# Nanobody edits against a Bacillota helix-turn-helix regulator

The target was a helix-turn-helix transcriptional regulator from Bacillota: MALSDEIILIRKKGYCTQVEFAERIGVSFSTVNRWETGKMSPNVSTMKRLKAYCDALNIEFGNVEKAWLERESNPDENKENKK

The starting nanobody, numbered sequentially along its chain, was: EVQLQASGGGLVQAGGSLRLSCAASGRTLGLMQMAWFRQAPGKEREFVTAINLVNGSISYTDSVKGRFTISRDNAKNTVYLEMNSLKPEDTAVYYCATDLTVYFGVQRSESDYKYWGQGTQVTVSS

Predicted complex (target, then binder):
């Protein structure tokens, strides 16, 4: 599954709306929306926060991590990170 | 919603010990931090100690270091405060608080905690 789909899945497994998820992770609502629509990838710091969220909820993080790592083999997906 | 029940308070003489409990119930999935605050008569509520429930990080306010110990029961959503060498200055209502926001250390401000218990009275006589 794409990284955006894996992020949606871990949010829904925690029974969070996008607003609640943003609050838990410590990012803006618009950041969560951009992750889930595939317009942005989490940076390393945010991936650590997503892992802590998953660990606190006993949600498997491996598929999110795999999708995030594989995003580097797709240079066009990384163009949004230059900002 | 998360509901917190603090218990274990009472009257003790200076130099004595007490153990407080904070039990969480309701939507306890994903709790990140548990903290103890206290409020003495006529004073603002102040931070005592907190534990990060994910990584185990602990912080104490200076006035309780070496005397108070926070711990957790992993099988229950319960955090304890072991209070030793109690002083009259420790007299207060002790509140437990919790929050869901991801954080890697421990947070020390009241505004960092969304859910609060009613508190338990601790009275230390001289």
């Amino acid at each position: 599954m794409a990284l955006s789909d894996e992020i949606i899945l871990i949010r829904k497994k925690g029974y969070c709306t996008q607003v609640e998820f943003a609050e838990r992770i410590g990012v803006s609502f618009s950041t969560v929306n951009r992750w889930e629509t595939g317009k942005m990838s989490p940076n390393v710091s945010t991936m650590k926060r997503l892992k802590a969220y998953c660990d606190a909820l006993n949600i498997e993080f491996g598929n999110v991590e795999k999708a995030w790592l594989e995003r580097e083999s797709n240079p066009d997906e990384n163009k949004e990170n230059k900002k | 919603e998360v509901q917190l029940q603090a218990s274990g308070g009472g009257l003790v003489q200076a130099g004595g010990s007490l153990r407080l409990s904070c039990a969480a119930s309701g939507r306890t999935l994903g709790l990140m931090q548990m903290a103890w605050f206290r409020q003495a008569p006529g004073k603002e509520r102040e931070f005592v100690t907190a534990i990060n429930l994910v990584n185990g990080s602990i912080s104490y306010t200076d006035s309780v270091k070496g005397r108070f110990t926070i711990s957790r029961d992993n099988a229950k959503n319960t955090v304890y405060l072991e209070m030793n060498s109690l002083k009259p200055e420790d007299t207060a209502v002790y509140y437990c608080a919790t929050d869901l926001t991801v954080y890697f250390g421990v947070q020390r401000s009241e505004s960092d905690y969304k859910y609060w218990g009613q508190g338990t009275q601790v009275t230390v006589s001289s």

All structures and binding changes here were computed, and none was measured in the lab.

## L29S

This edit put a small polar serine in place of Leu29 in the binder's CDR1. The starting design had no reliable docking position, so the leucine had no known partners. With L29S, the binder's predicted hold on the target loosened. The candidate also failed to dock reliably, leaving no contacts to explain the loss.

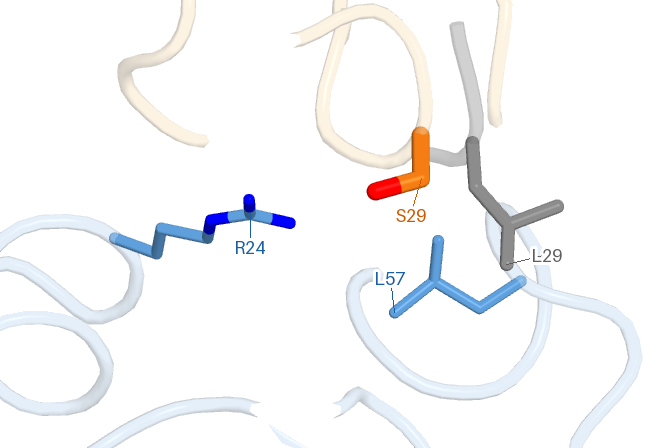
L29S near target Arg24 and Leu57, with the old side chain gray, the new one orange and target residues blue. In every panel, a dashed line is a polar contact in that particular model; the description keeps to bonds found in a majority of the models.

## D99S/Y103A

These edits removed a negative charge at Asp99 and an aromatic ring at Tyr103, both in CDR3 of the still unplaced starting design. After D99S/Y103A, the binder was predicted to bind far more tightly, and this became the working design. It now had a defined pose, although neither Ser99 nor Ala103 kept contact with the target. The smaller side chains may have let the residues between them reach its surface, but neither edit could be credited separately.

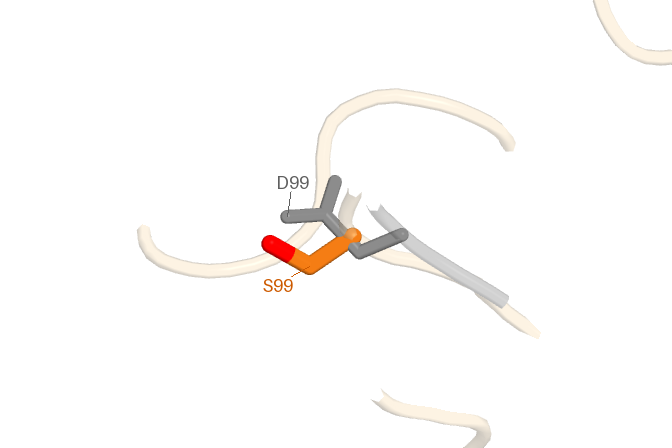
D99S, with no target residue close enough to be drawn.

## L100Y/V102I

In CDR3, Leu100 rested against target Arg24. Val102 lay against target Arg49 and Tyr53, while its backbone hydrogen-bonded to Arg49 and the Arg24 backbone. The L100Y/V102I variant was predicted to bind worse. Tyr100 only grazed target Glu23 and Arg24, and Ile102 kept the hydrogen bonds but traded Tyr53 for Ala52. Binder Arg27 also lost its bond to the target Gly14 backbone. The added bulk may have unseated the loop.

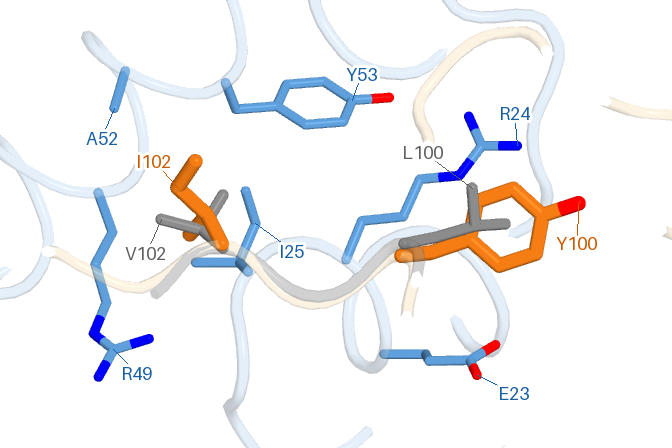
L100Y/V102I with target Glu23, Arg24, Ile25, Arg49, Ala52 and Tyr53.

## L29N/L100F

Binder Leu29 made a hydrophobic contact with target Leu57, and Leu100 leaned on target Arg24. My read on L29N/L100F was a probable loss in predicted affinity. Asn29 merely brushed Arg24, and Phe100 lay against target Glu23 instead. The pose shifted, with binder Arg27 replacing Lys114 as the salt-bridge partner of Glu23. Giving up the nonpolar contacts of both leucines plausibly cost more than the new arrangement returned.

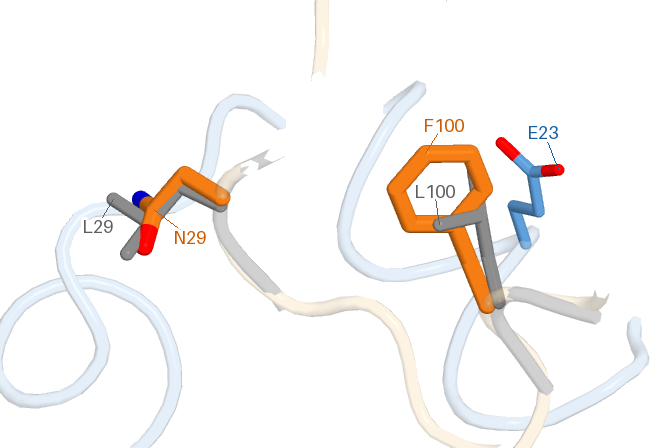
L29N/L100F with target Glu23, the old binder laid onto the new pose.

## T101E/V102T

Binder Thr101 hydrogen-bonded to the target Glu23 backbone, and Val102 sat against target Arg49 and Tyr53. In a word, the prediction for T101E/V102T was worse, and by a wide margin. No dependable pose remained. Glu101 may have been repelled by Glu23, or Thr102 may have put a hydroxyl where a methyl group fitted better.

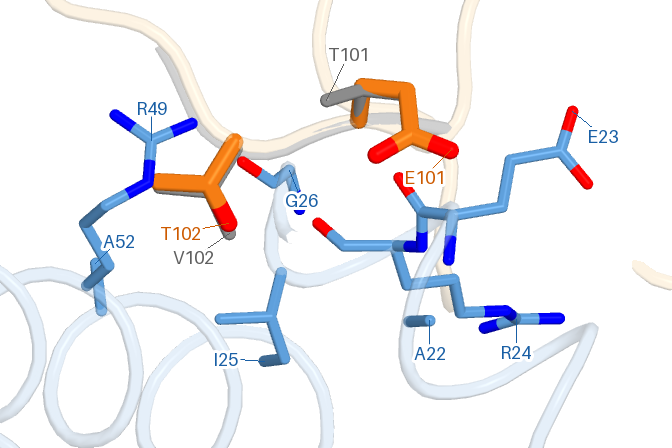
T101E/V102T laid onto the earlier design's pose, with target residues including Glu23, Arg24, Arg49 and Ala52.

## L100Y

Here tyrosine was the only change, replacing the binder leucine that lay along target Arg24. With L100Y, the modelled hold loosened sharply. Tyr100 still met Arg24, and new contacts appeared, including a hydrogen bond from binder Tyr115 to target Glu23. The contacts did not explain the loss, though a rigid ring may have suited this spot less well than leucine.

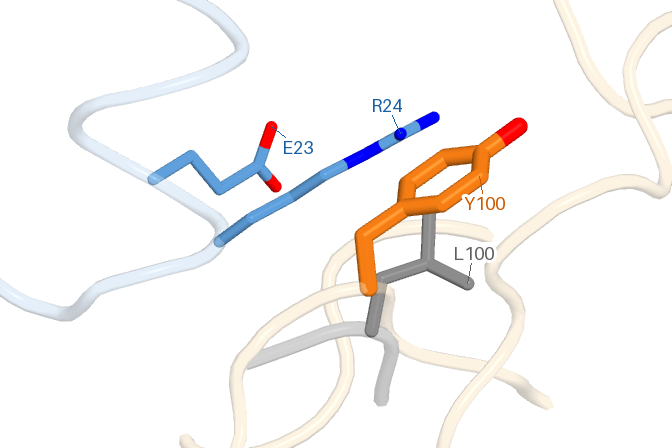
L100Y with target Glu23 and Arg24.

## F104L

Phe104 in CDR3 lay across Lys48, Arg49 and Ala52 on a target helix. After F104L, the binder was expected to bind more loosely. Leu104 kept Lys48 and Arg49 but no longer reached Ala52, and binder Arg27 lost its bond to target Gly14. In this setting, the smaller side chain probably covered the helix less well.

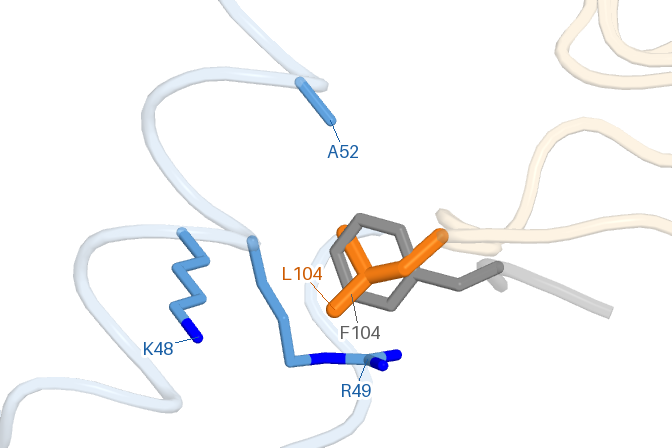
F104L with target Lys48, Arg49 and Ala52.

## S57K

Binder Ser57, in CDR2, had no lasting contact with the target. The S57K variant was predicted to bind better and became the working design. Lys57 made no lasting contact either, so the gain had no direct explanation. A longer-range attraction to acidic target residues such as Asp55 was one possibility.

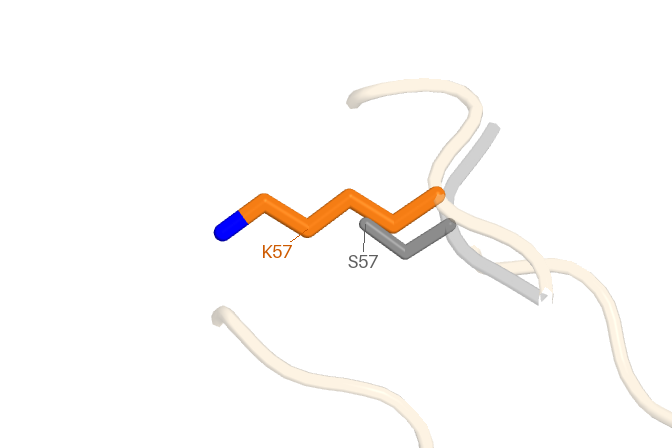
S57K, with no target residue near enough to be drawn.

## R27Q/L100D

Arg27 in CDR1 formed a salt bridge with target Glu20 and hydrogen-bonded to the backbone of target Gly14 and Tyr15, despite lying near the positive target Arg24. Binder Leu100 rested on that arginine. I read R27Q/L100D as a large loss in computed affinity. The candidate no longer docked reliably. Glutamine could not supply the salt bridge, and aspartate brought a negative charge near target Glu23, so either edit could have been responsible.

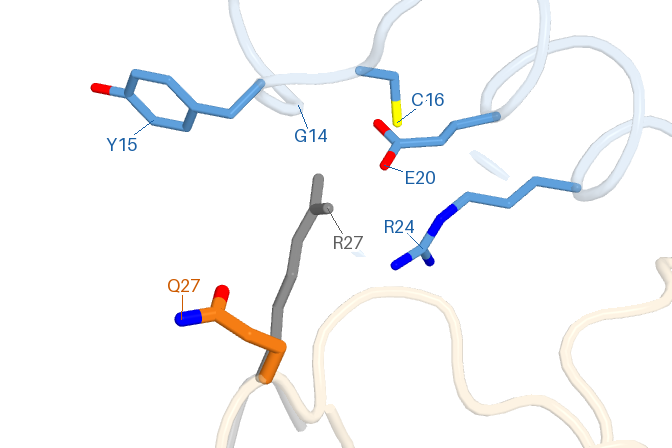
R27Q laid onto the earlier design's pose, with target Gly14, Tyr15, Cys16, Glu20 and Arg24.

## L100Y/Q107R

Binder Leu100 touched target Arg24, while Gln107, further along CDR3, had no regular partner. The verdict on L100Y/Q107R was much worse predicted binding. Tyr100 stayed on Arg24, but Arg107 came close to the like-charged target Arg49. Binder Val102 lost its hydrogen bond to Arg49, and Lys114 its salt bridge to target Glu23. Repulsion may have contributed, although L100Y had already been costly alone.

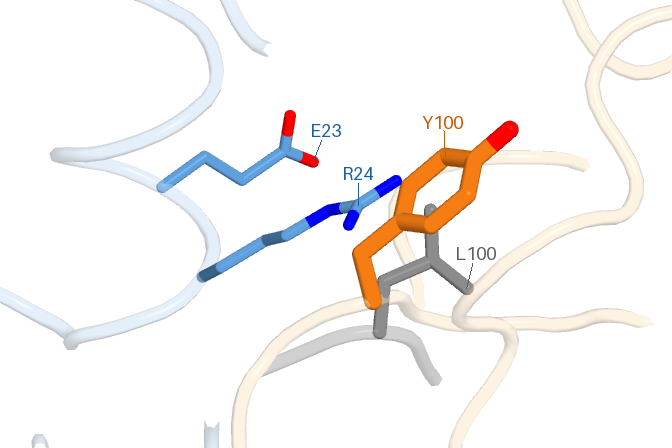
L100Y from this candidate, with target Glu23 and Arg24.

## L100I/K114N

These edits changed the binder leucine against target Arg24 and the CDR3 lysine paired with target Glu23. With L100I/K114N, the predicted hold weakened greatly. Ile100 still touched Arg24, but Asn114 hardly reached Glu23, and binder Met32 came away from target Tyr53. The missing salt bridge was a likely cause, though isoleucine's different branching could also have mattered.

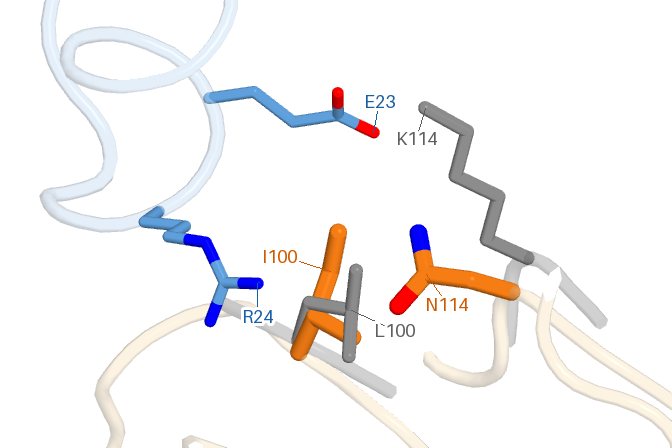
L100I/K114N with target Glu23 and Arg24.

## M32Q/K114R

Met32 in CDR1 lay against target Tyr53 and Ala56, and binder Lys114 formed the salt bridge to target Glu23. After M32Q/K114R, the binder was expected to bind far more loosely. Arg114 preserved the bridge, whereas Gln32 left Tyr53 and only skimmed Ala56. A polar amide may have been unwelcome beside that nonpolar patch, but the bulkier arginine could not be cleared of blame.

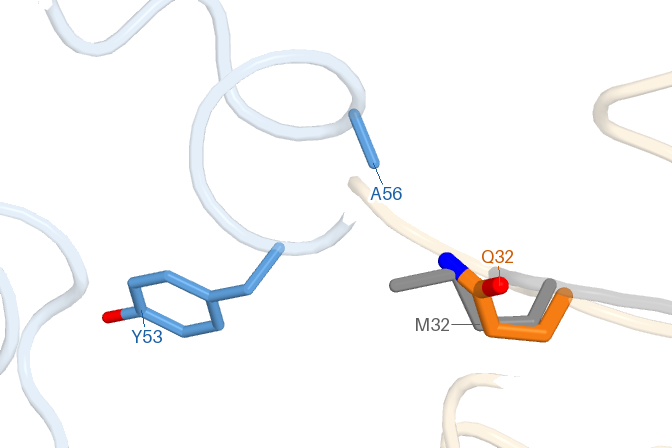
M32Q with target Tyr53 and Ala56.

## M32P/L100Y

Proline replaced the binder methionine that touched target Tyr53 and Ala56, and tyrosine replaced the leucine on target Arg24. The M32P/L100Y variant bound worse in the prediction. Pro32 stood clear of the target, and Tyr100 lay against Glu23 and Arg24. Binder Arg27 lost its bonds to target Gly14 and Tyr15, and Val102 slid from Tyr53 to Ala52. Given its earlier showing, the tyrosine could have accounted for the loss.

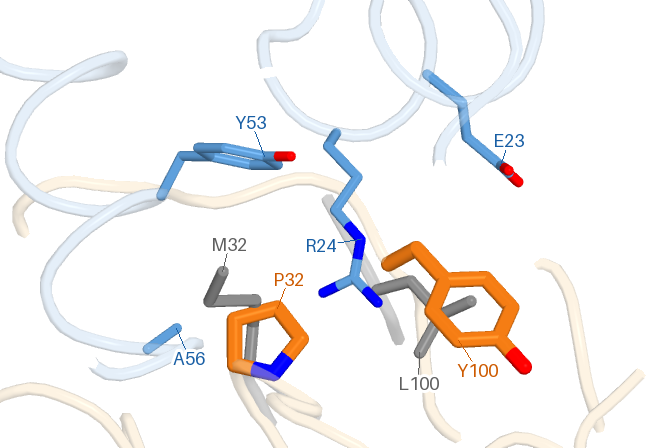
M32P/L100Y with target Glu23, Arg24, Tyr53 and Ala56.

## M32P/F104L

Binder Met32 touched target Tyr53 and Ala56, while Phe104 spanned target Lys48, Arg49 and Ala52. My read on M32P/F104L was a probable gain in predicted affinity, and it became the working design. Pro32 only grazed target Arg24, and Leu104 kept just Lys48. Elsewhere, binder Val54 settled against target Asp55 and Ala56, and Arg27 lay against target Glu20 while losing Gly14.

Proline restricts the backbone and may have helped the binder seat differently. Since F104L alone had been unfavorable before S57K was added, the gain seemed to depend on the combination.

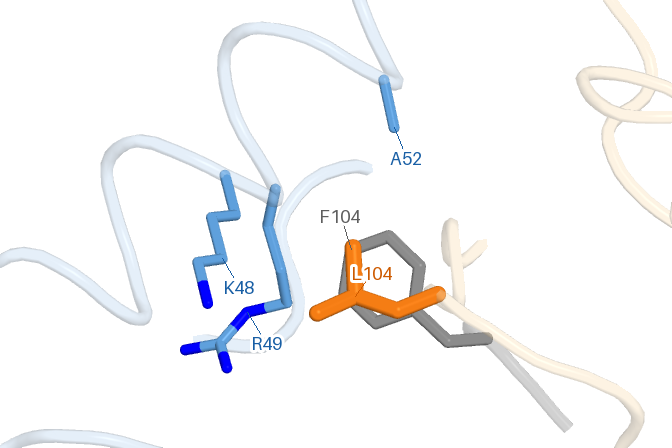
F104L from this candidate, with target Lys48, Arg49 and Ala52.

## L29S/G105E

Binder Leu29 touched target Leu57 and hydrogen-bonded through its backbone to target Arg24. Gly105 in CDR3 had no lasting contact. Summed up briefly, predicted binding for L29S/G105E was far worse. The candidate found no reliable pose. Losing the leucine's hydrophobic contact was a plausible cause, in keeping with the other polar edits at position 29, though replacing a flexible glycine could also have hurt.

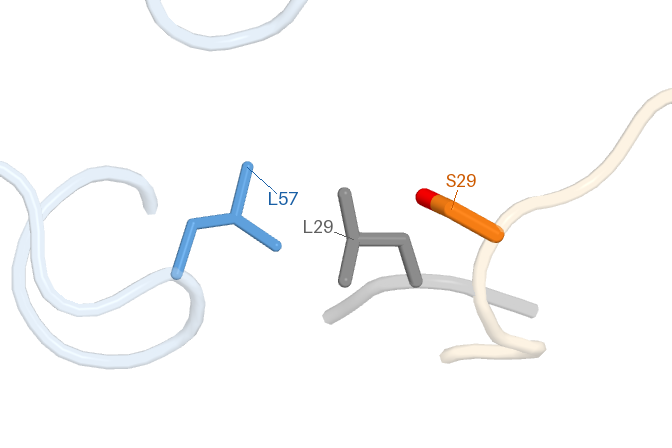
L29S with target Leu57.

## L100A

Binder Leu100 now rested against both Glu23 and Arg24 of the target. With L100A, the computed hold loosened greatly. Ala100 touched Glu23 and made a backbone hydrogen bond to Arg24, but binder Val102 lost target Tyr53 and Val54 lost target Asp55. As both a smaller side chain and a larger one had failed alone, leucine's particular shape probably helped position the loop.

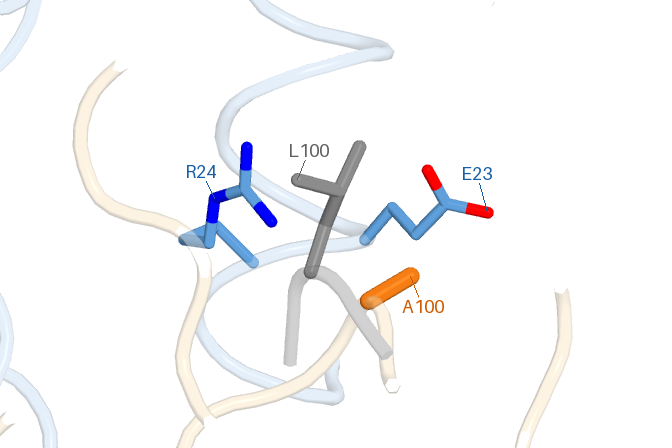
L100A with target Glu23 and Arg24.

## G105E/R108E

Neither Gly105 nor Arg108 in CDR3 stayed in contact with the target. After G105E/R108E, the binder was expected to bind about as before, and the edits were not kept. Neither glutamate engaged the target, and binder Val54 lost its contact with target Asp55. This tolerance suggested that L29S had driven the earlier L29S/G105E loss, unless R108E was compensating here.

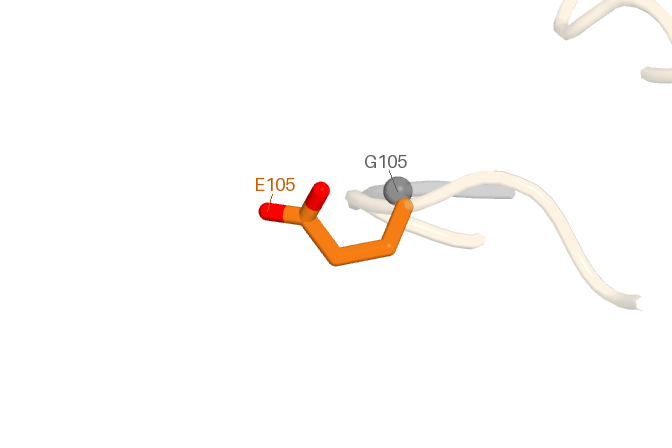
G105E, with no target residue close enough to be drawn.

## L100M/Y115F

Binder Leu100 lay against target Glu23 and Arg24, and Tyr115, at the end of CDR3, lightly touched Glu23. The L100M/Y115F variant was predicted to bind worse. Met100 kept both partners, but Phe115 lost touch with the target, and binder Arg27 no longer lay snugly against target Glu20. Methionine's flexibility or the missing tyrosine hydroxyl may have been the cost.

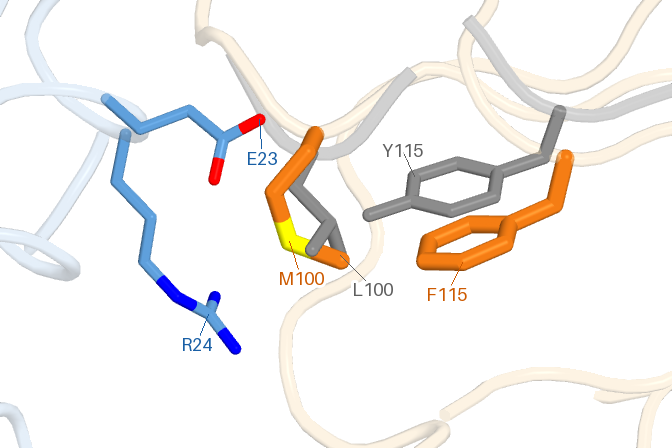
L100M/Y115F with target Glu23 and Arg24.

## V102Q/K114R

Binder Val102 nestled among target Arg49, Ala52 and Tyr53, with its backbone bonded to that of target Arg24. Binder Lys114 paired with target Glu23. I read V102Q/K114R as a large loss in predicted affinity. No reliable pose survived. A long polar glutamine probably fitted the valine's niche poorly, although K114R had also been part of an earlier large loss.

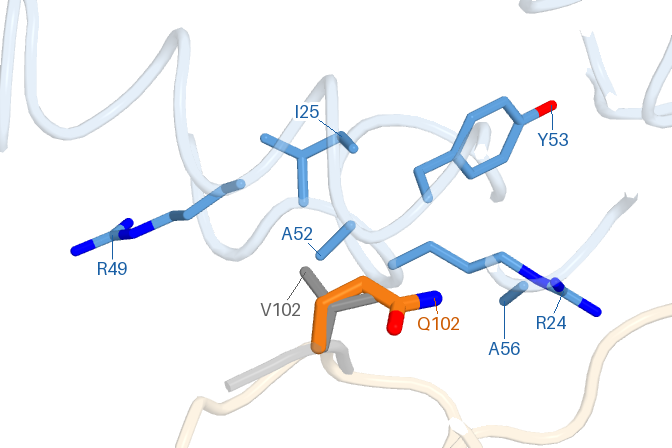
V102Q with target Arg24, Ile25, Arg49, Ala52, Tyr53 and Ala56.

## The final design and what the target wants

The best design carried M32P/S57K/D99S/Y103A/F104L and had a confidently modelled interface, with far better predicted binding than the start: EVQLQASGGGLVQAGGSLRLSCAASGRTLGLPQMAWFRQAPGKEREFVTAINLVNGKISYTDSVKGRFTISRDNAKNTVYLEMNSLKPEDTAVYYCATSLTVALGVQRSESDYKYWGQGTQVTVSS

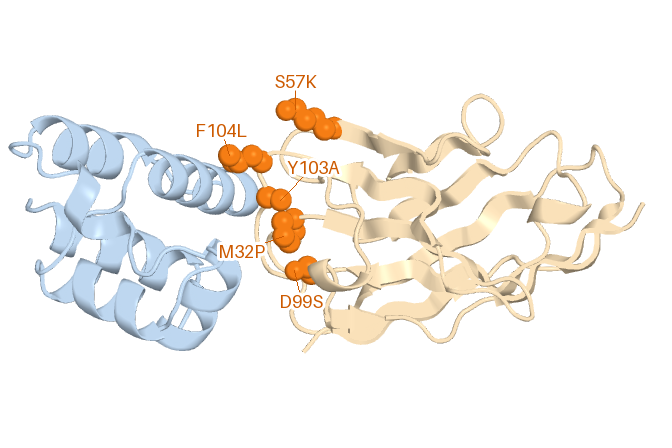
The final complex, with the target pale blue, the binder pale orange and the side chains that differ from the start as orange spheres.

The predictions favored a binder that gripped the helical target residues Glu23 and Arg24 with CDR3. That meant leucine at binder position 100, threonine at 101 to bond to the Glu23 backbone, and a compact nonpolar valine at 102 against target Arg49, Ala52 and Tyr53. The backbones of binder Leu29, Gly30 and Val102 all hydrogen-bonded to Arg24.

Around this core, the favored design placed positive side chains opposite target acids, with Arg27 on Glu20 and Lys114 on Glu23. Nonpolar side chains covered the other helical patch, with binder Leu29 on target Leu57, Val54 on Asp55 and Ala56, and Leu104 on Lys48. Several of these preferences were inferred from paired edits, and Val54 was never varied. The gains came largely from residues with little direct contact: small side chains at 99 and 103 together, lysine at 57, and proline at 32 paired with leucine at 104.

The predictions argued against replacing Leu100, putting polar residues at 29 or 102, removing either salt bridge, or bringing like charges near target Glu23 or Arg49.